Reading a minibinder's interface with a DUF3703 protein

The target is a DUF3703 domain-containing protein from Sphingomonadales. Its site combines a largely hydrophobic helical stretch with a neighboring loop, and has arginines at its edges.

The target sequence: MANDLRPAKIAKASSKVEDPVRTAYFLELREYRTARAIGEVAAAWRHLERAHILAQRRLWLHMGSHTRMFAFAFSRRDMREMSGQLLRLALVPFGALTGRLPVGNTGRARVSAFIPMPVPEDLRPFVLQDAS

The starting binder, 75 residues with two helices joined by a loop: DEDDEDEDEEDEDIDEEIMEELVLQFVFVVLAFYAVYIPPSDGGDDDPNAILRRDLAIAFRLLAEFLERRRRRRQ

Predicted starting complex, target first:
Amino acid sequence: MANDLRPAKIAKASSKVEDPVRTAYFLELREYRTARAIGEVAAAWRHLERAHILAQRRLWLHMGSHTRMFAFAFSRRDMREMSGQLLRLALVPFGALTGRLPVGNTGRARVSAFIPMPVPEDLRPFVLQDAS
Amino acid sequence: DEDDEDEDEEDEDIDEEIMEELVLQFVFVVLAFYAVYIPPSDGGDDDPNAILRRDLAIAFRLLAEFLERRRRRRQ
């Protein structure tokens, strides 16, 4: 059962070369954990925001970025950010369903969930590749 | 290759329709909760939840538009 993928289906699974995007996403999360551990709050948020931008077209990575934003906001007792992250978690599947994903949005509660934002230069290759 | 997948596509279409219903109901419930918990501003000066209120209004509008388009596709 485990090896019943036909070559064409394997090619389709292999064409999910979101490995670069997924790899970049988890690298940002590692940097987030490092920044959090040394108390660099602004850097921690920056890495979560970058992870969110990378993850927008990937349902589960997208949910994971918001879940981590919620957890970090909780550890910092930031009630406004927590409330916004809960709404954003509900909006993730809706955005995936409707295809209305505001590219480049940082995912923070202090910005609208519906506004596209400039994608950081170093993230553009990943975002453009994923849009194909 | 593609011919062998027609029956699976019908089953996937049904599952996607059920998933759409679940997502839409979930989104509606969450939006309704927020509408009750964070009521519209009554013309107050500063609204610390201004972005949240605006996003909530946008989300309800987009949901209504999506439901209307979905209803028309089913006719």

Every structure and every effect on binding described here is predicted by computation, and none is measured.

At the start, the binder's first helix lies along target L87, A90, P93, F94 and L97. Its second helix shares part of that surface and also meets the target loop from R110 to F114. Each variant is made from, and compared with, the best design so far, which we call the parent.

What is the predicted consequence of D55->E for binding? Decline, and a large one. In the second helix, binder D55 hydrogen bonds to target S112 and the backbone of A113 while resting against F114. With glutamate, the binder cannot be placed on the target with any certainty. The charge is unchanged, so the likely trouble is length: an extra carbon would carry the carboxylate past its partners. The starting design remains the parent.

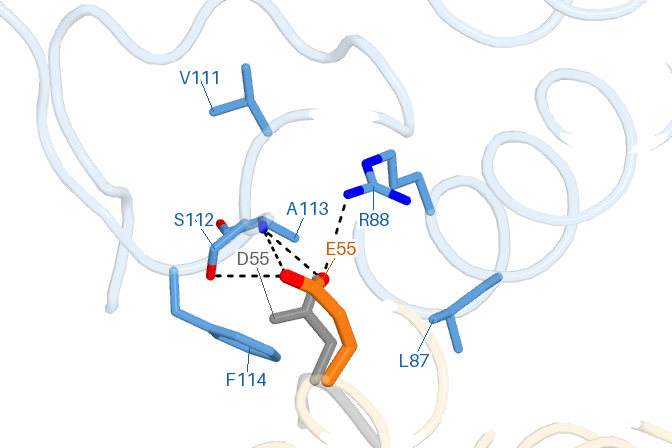
D55->E among target L87, S112, A113 and F114, with the old side chain in gray, the new one in orange and target residues in blue. In every panel, a dashed line is a polar contact in that particular model; a bond that most other predictions lack is treated as absent in the text.

Do V27->T and N49->Y make this binder stickier? Yes, it is predicted to be stickier, and this variant becomes the parent. In the first helix, threonine is about the size of valine and keeps its contact with target F94. Near the start of the second helix, binder N49 has no lasting partner, whereas tyrosine brushes target M79, R80 and S83. Binder V23, L52 and A59 also gain contacts with target F94, S83 and L91, respectively. The helices may be settling more closely, but we cannot divide the credit between the replacements.

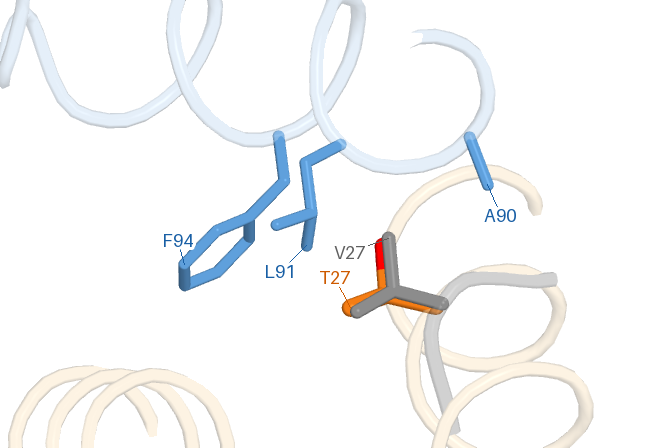
V27->T beside target A90, L91 and F94.

True or false: E65->D with R69->N would cost the binder some binding? False; predicted binding is retained, and the parent stays. Late in the second helix, binder E65 grazes target R100, while binder R69 puts a like charge near it. Neither shorter replacement keeps a contact. Perhaps a lost attraction cancels a lost repulsion, or perhaps neither matters much.

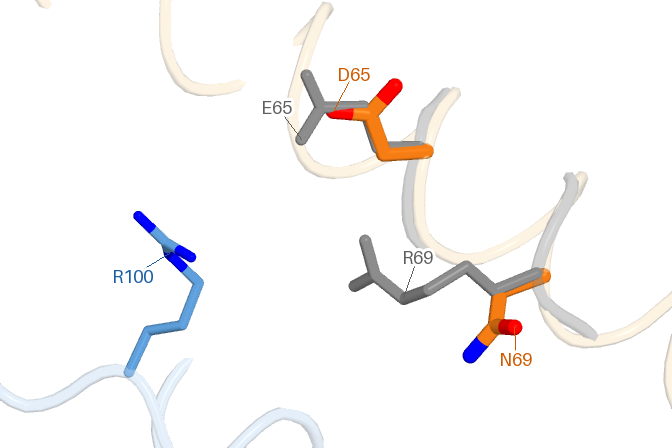
E65->D and R69->N near target R100.

Help me check this one: is the L52->M version a better binder than the parent? Yes, it is predicted to be better, and we carry it forward. Binder L52 touches target S83 and L87, and methionine keeps both while reaching G84. Glycine leaves a low spot on a helix surface, which a flexible, unbranched side chain plausibly fills. Elsewhere, binder D47 gains a salt bridge to target R80, and binder P48 and L56 meet target A109 and L87, respectively, although binder A59 leaves target L91.

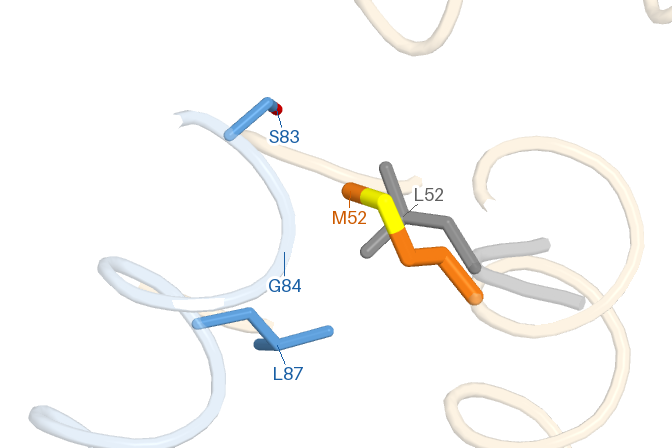
L52->M against target S83, G84 and L87.

What verdict describes predicted binding after M52->Y with E65->G? Decline, by a wide margin. Tyrosine hydrogen bonds to the target backbone at R80 and G84 and still touches G84, but gives up methionine's contacts with S83 and L87. Glycine removes the salt bridge that binder E65 makes to target R100 in this parent, and binder D47, P48 and Y49 lose contacts too. A rigid ring may displace its neighbors, and glycine may loosen the helix. Whichever dominates, new hydrogen bonds do not guarantee a gain.

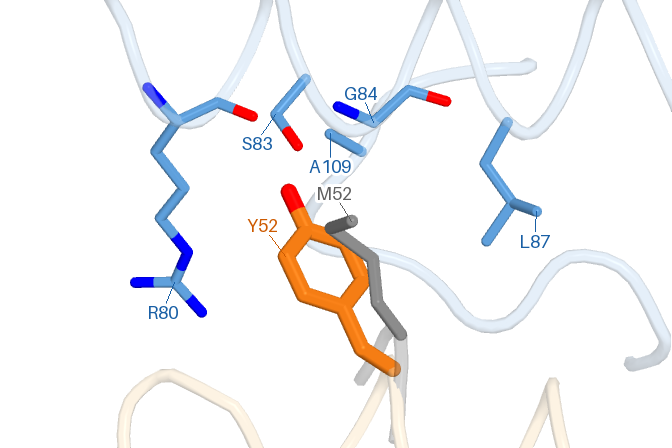
M52->Y among target R80, S83, G84, L87 and A109.

Is the binder stickier with Y34->A and P48->V? No, about equally sticky in the prediction, so neither is kept. Binder Y34 lies against target L87 and hydrogen bonds to the backbone of S83 and L87, whereas alanine only skims L87. Valine keeps proline's contacts with target R80 and A109 and adds R110, while binder L24, I51 and L56 lose some contact. Either the tyrosine contributes less than its appearance suggests, or valine compensates.

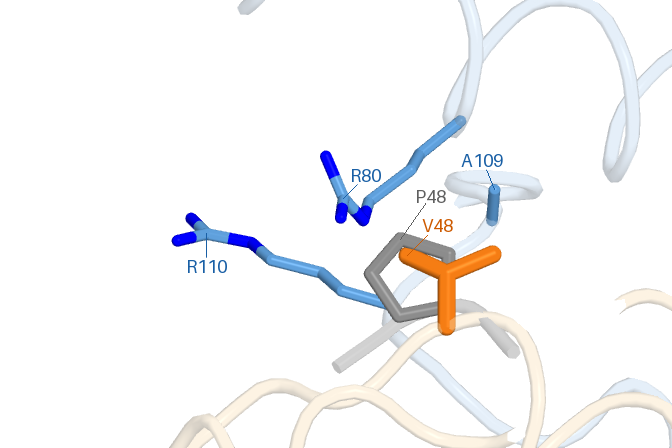
P48->V beside target R80, A109 and R110.

True or false: L62->I with L63->R would cost some binding? False; the binder is predicted to gain, and this becomes the parent. In the second helix, isoleucine retains leucine's contacts with target F94, R100 and F114 and adds T98. Binder R63 leans on target F94 as leucine does, presumably because arginine offers a hydrocarbon stem and a flat charged end, both compatible with an aromatic ring. Binder R69 no longer sits near the like charge of target R100, though binder L24 loses target F94. The gain belongs to the pair.

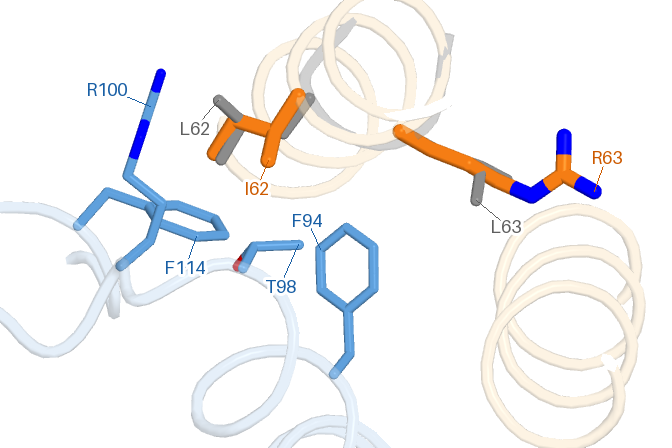
L62->I and L63->R among target F94, T98, R100 and F114.

Check another with me: does G43->D with P48->V give a better binder than the parent? No, they are predicted to be on par, and the parent stands. Binder position 43, in the loop, has no stable contact with either residue. P48 in this parent already touches target R80, A109 and R110, so valine merely matches it, while binder I51 slips from target V111.

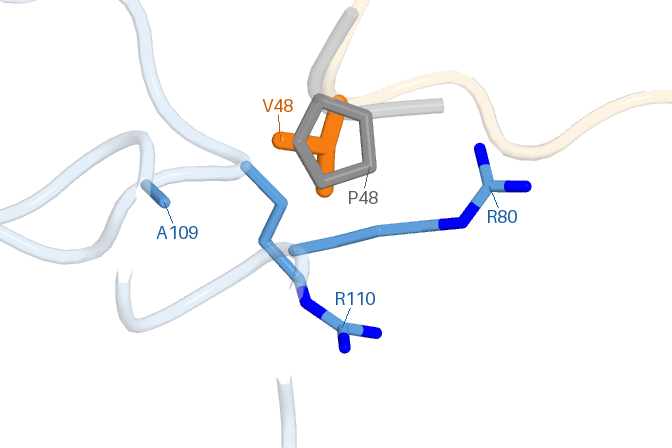
P48->V near target R80, A109 and R110, with the old binder laid onto the new pose.

What effect on binding is expected from F33->A? None. Although it sits in the first helix next to binder Y34, neither phenylalanine nor alanine engages the target here. The ring appears dispensable for the interface, but removing it earns nothing, so F33 stays.

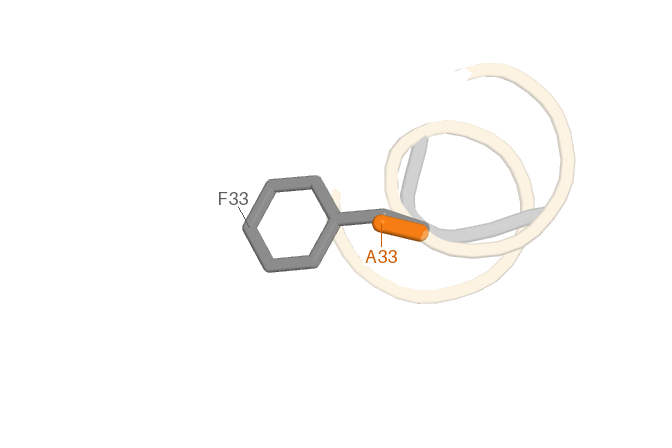
F33->A, with no target residue close enough to draw.

Do E7->L and D46->H make the binder stickier? No, it is modelled as about equally sticky, and neither is carried forward. Binder position 7, early in the first helix, is out of contact before and after. In the loop, binder D46 only flicks against target R110, and histidine loses that touch. Binder R69 also returns to the vicinity of target R100, with little apparent consequence.

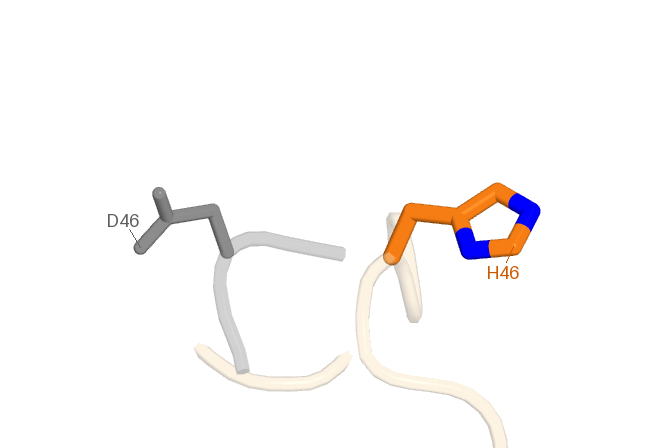
D46->H, with the old binder laid onto the new pose and no target residue near enough to draw.

True or false: T27->Y with P48->E would cost some binding? True, a great deal of predicted binding is lost. Tyrosine keeps threonine's contact with target F94 and extends to L91, while binder Y34 picks up target L86. Glutamate keeps proline's partners, target R80, A109 and R110, but brings its negative charge close to target E81. Crowding by the ring and repulsion between the acids are both plausible, and this variant cannot separate them.

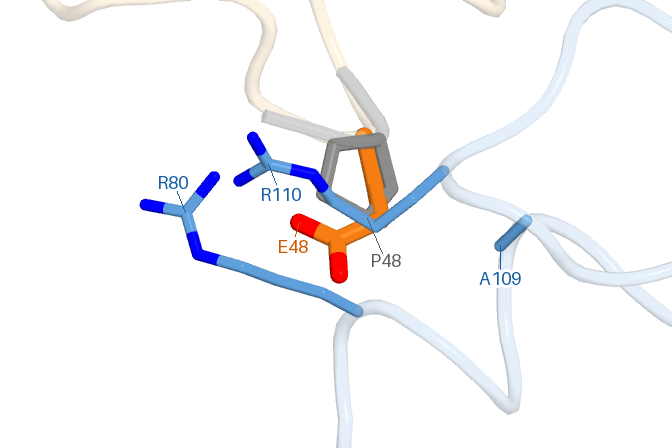
P48->E beside target R80, A109 and R110.

Would you judge D46->H alone a better binder than the parent? No, the two are computed to be on par, so D46 remains. The faint contact with target R110 disappears again. This time binder D47 also loses its salt bridge to target R80, and binder P48 and M52 lose target A109 and G84, respectively. This suggests that contacts at this end can come and go cheaply.

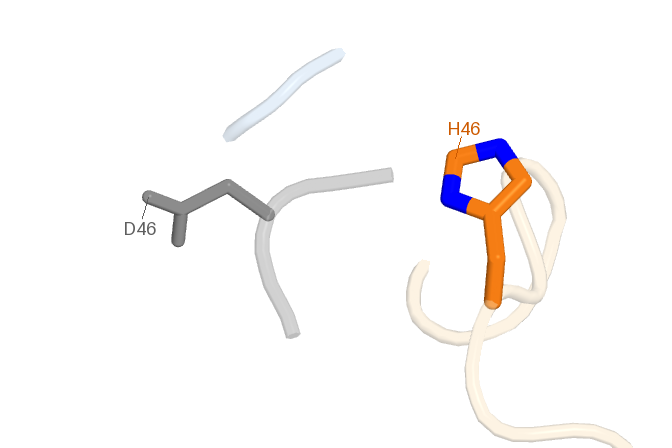
D46->H, with the old binder overlaid on the new pose and no target residue within drawing distance.

Which word fits predicted binding after E20->R with T27->D? Decline, and a steep one. Both first-helix positions keep their partners, target L97 for position 20 and target F94 for position 27, and binder D42 even gains a salt bridge to target R80. The contacts alone do not explain the result. One reasonable suspicion is that aspartate pays heavily to shed water beside a hydrophobic ring, though the charge reversal at position 20 may contribute.

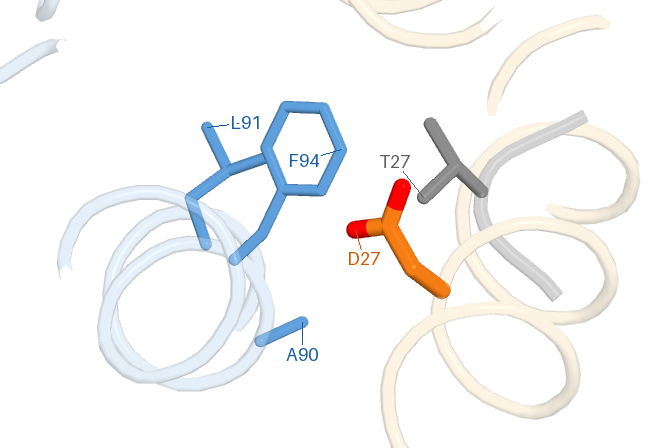
T27->D beside target A90, L91 and F94.

Does E21->D make the binder any stickier? No, it is expected to be about as sticky, and the parent is unchanged. Neither acid at this first-helix position holds on to the target, and the charge is conserved. Binder L24 regains target F94, without an evident benefit.

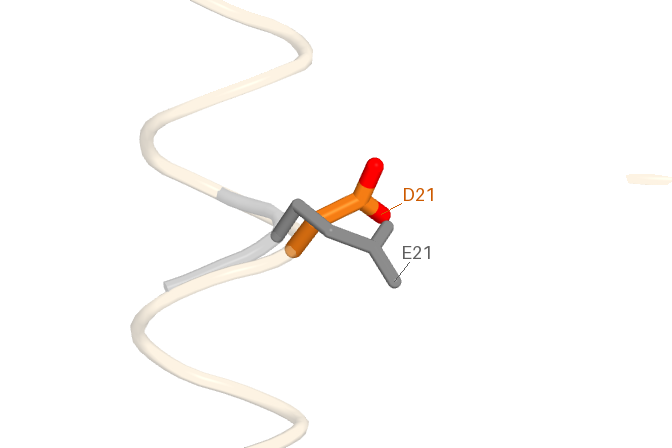
E21->D, with no target residue close enough to show.

True or false: T27->W would cost the binder some of its hold? True, and the predicted loss is large. Threonine touches target F94, and tryptophan touches both F94 and L91. Binder Y34 gains target L86, but binder V23 and R63 lose target F94, and binder F26 loses target A90. Here a single replacement is responsible, and its bulk probably props the neighbors away from the target. Together with the tyrosine and aspartate variants, this argues for a small, uncharged side chain.

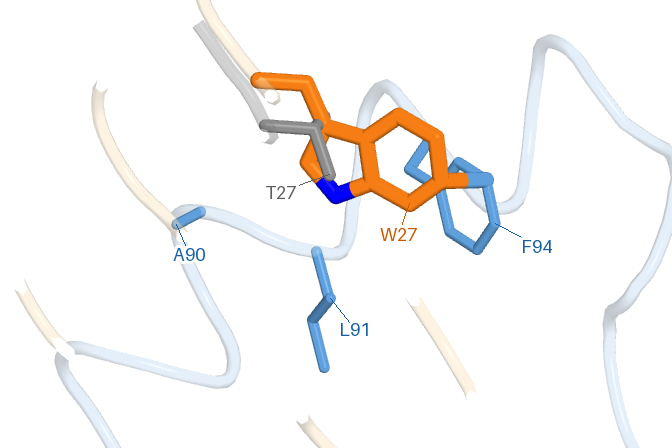
T27->W against target A90, L91 and F94.

Help me weigh E20->K with D55->M: is that a better binder than the parent? No, it is predicted to be far poorer. Lysine loses glutamate's contact with target L97. Methionine cannot reproduce aspartate's hydrogen bonds to target S112 and A113, and turns up against target F70, A71 and F74 in a different pose. Losing the polar anchor is a likely cause, although the replacements are not tested separately.

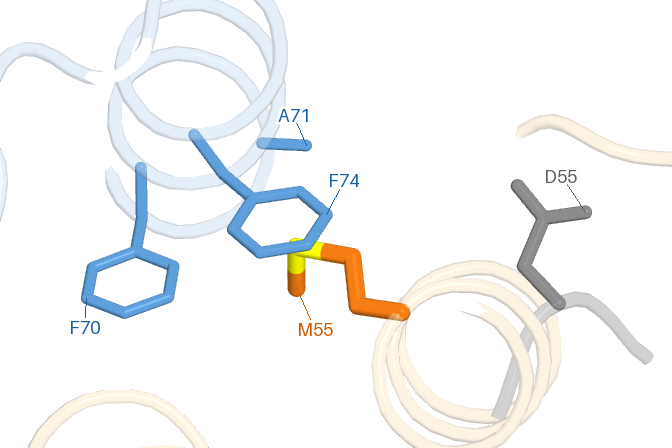
D55->M by target F70, A71 and F74, with the old binder laid onto the new pose.

One word again: what is predicted for binding after D55->N with F66->V? Decline, a severe one. The pose shifts, and asparagine gives up aspartate's hold on target S112, A113 and F114 for a glancing contact with L87. Valine loses the contacts that binder F66 makes with target L97 and T98. Since asparagine has nearly the shape of aspartate, charge may matter at binder position 55 as well as length, but the missing ring could share the blame.

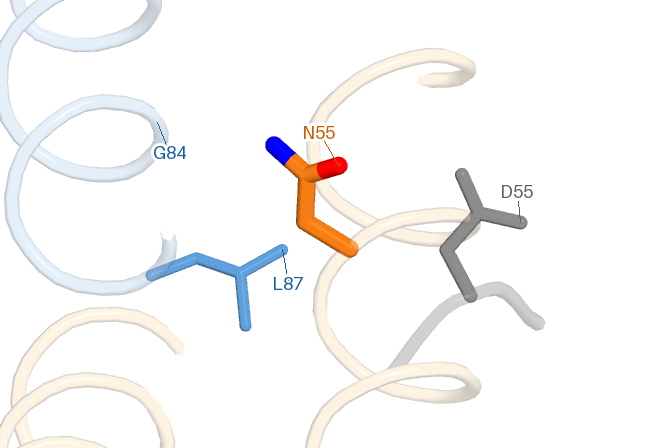
D55->N near target G84 and L87, with the old binder overlaid on the new pose.

Do D47->S and F66->K make the binder stickier? No, it is predicted to be much less sticky. Serine removes the binder loop's salt bridge to target R80. Lysine still reaches target L97 but loses T98, and puts a charge where an aromatic ring covers the surface. Recall that the same salt bridge vanishes harmlessly with D46->H, which points toward binder position 66 without proving it.

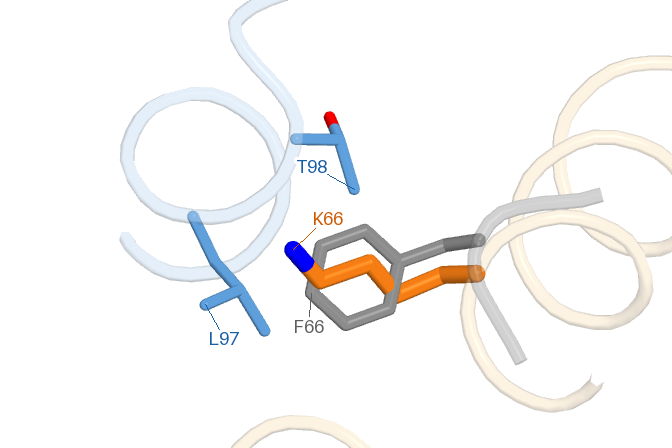
F66->K beside target L97 and T98.

True or false: Y34->A with I51->A would cost some binding? True, predicted binding falls sharply. Binder A34 touches target L86 and L87 but lacks tyrosine's hydrogen bonds, and binder A51 loses isoleucine's contacts with target R110, V111 and S112. The binder slides: its E20, V23 and L24 leave target L97, while its F26 meets target M63, L89 and P93. Because Y34->A is tolerated alongside P48->V in an earlier parent, suspicion falls on the lost isoleucine, or on the combination.

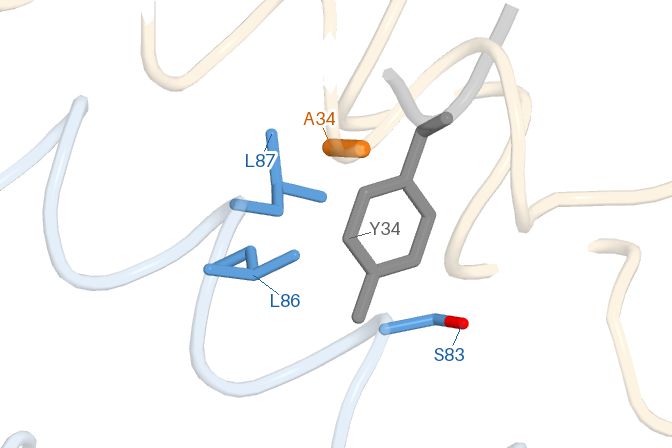
Y34->A near target S83, L86 and L87, with the old binder laid onto the new pose.

The best design overall therefore carries V27->T, N49->Y, L52->M, L62->I and L63->R. It is predicted to bind far better than the starting design, with a confidently modelled interface.

Its sequence: DEDDEDEDEEDEDIDEEIMEELVLQFTFVVLAFYAVYIPPSDGGDDDPYAIMRRDLAIAFRIRAEFLERRRRRRQ

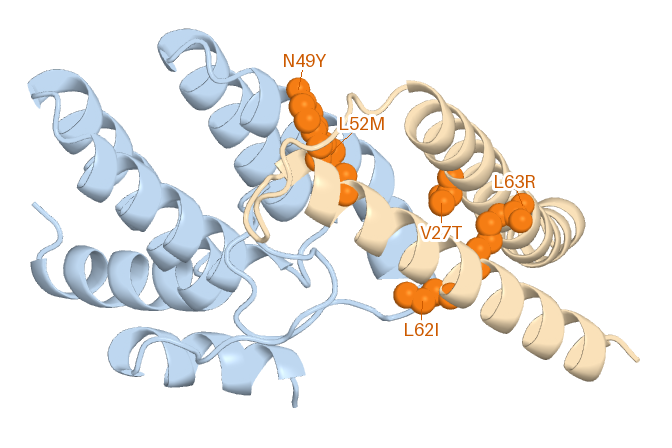
The whole final complex, with the target in pale blue, the binder in pale orange and the side chains that differ from the start as orange spheres.

So what does this target want from a binder? At the target loop, the predictions favor aspartate at binder position 55, hydrogen bonding to target S112 and A113, with hydrophobic support from binder I51 and I58. Along the target's helical stretch, they favor flexible methionine at binder position 52, over target G84, and a small, uncharged residue at binder position 27, against target F94. Binder T27 with Y49, and I62 with R63, are favored as pairs. Binder F66 appears worth keeping as a hydrophobic cover for target L97 and T98.

The predictions most directly disfavor a longer acid at binder position 55 and a bulky ring at 27. With less certainty, because the replacements come in pairs, they also disfavor a neutral residue at 55, an acid at 27 or 48, tyrosine at 52, alanine at 51, and a small or charged residue at 66. Binder positions 7, 21, 33, 43 and 46 have little or no contact with the target, and the replacements tried there leave predicted binding about where it is.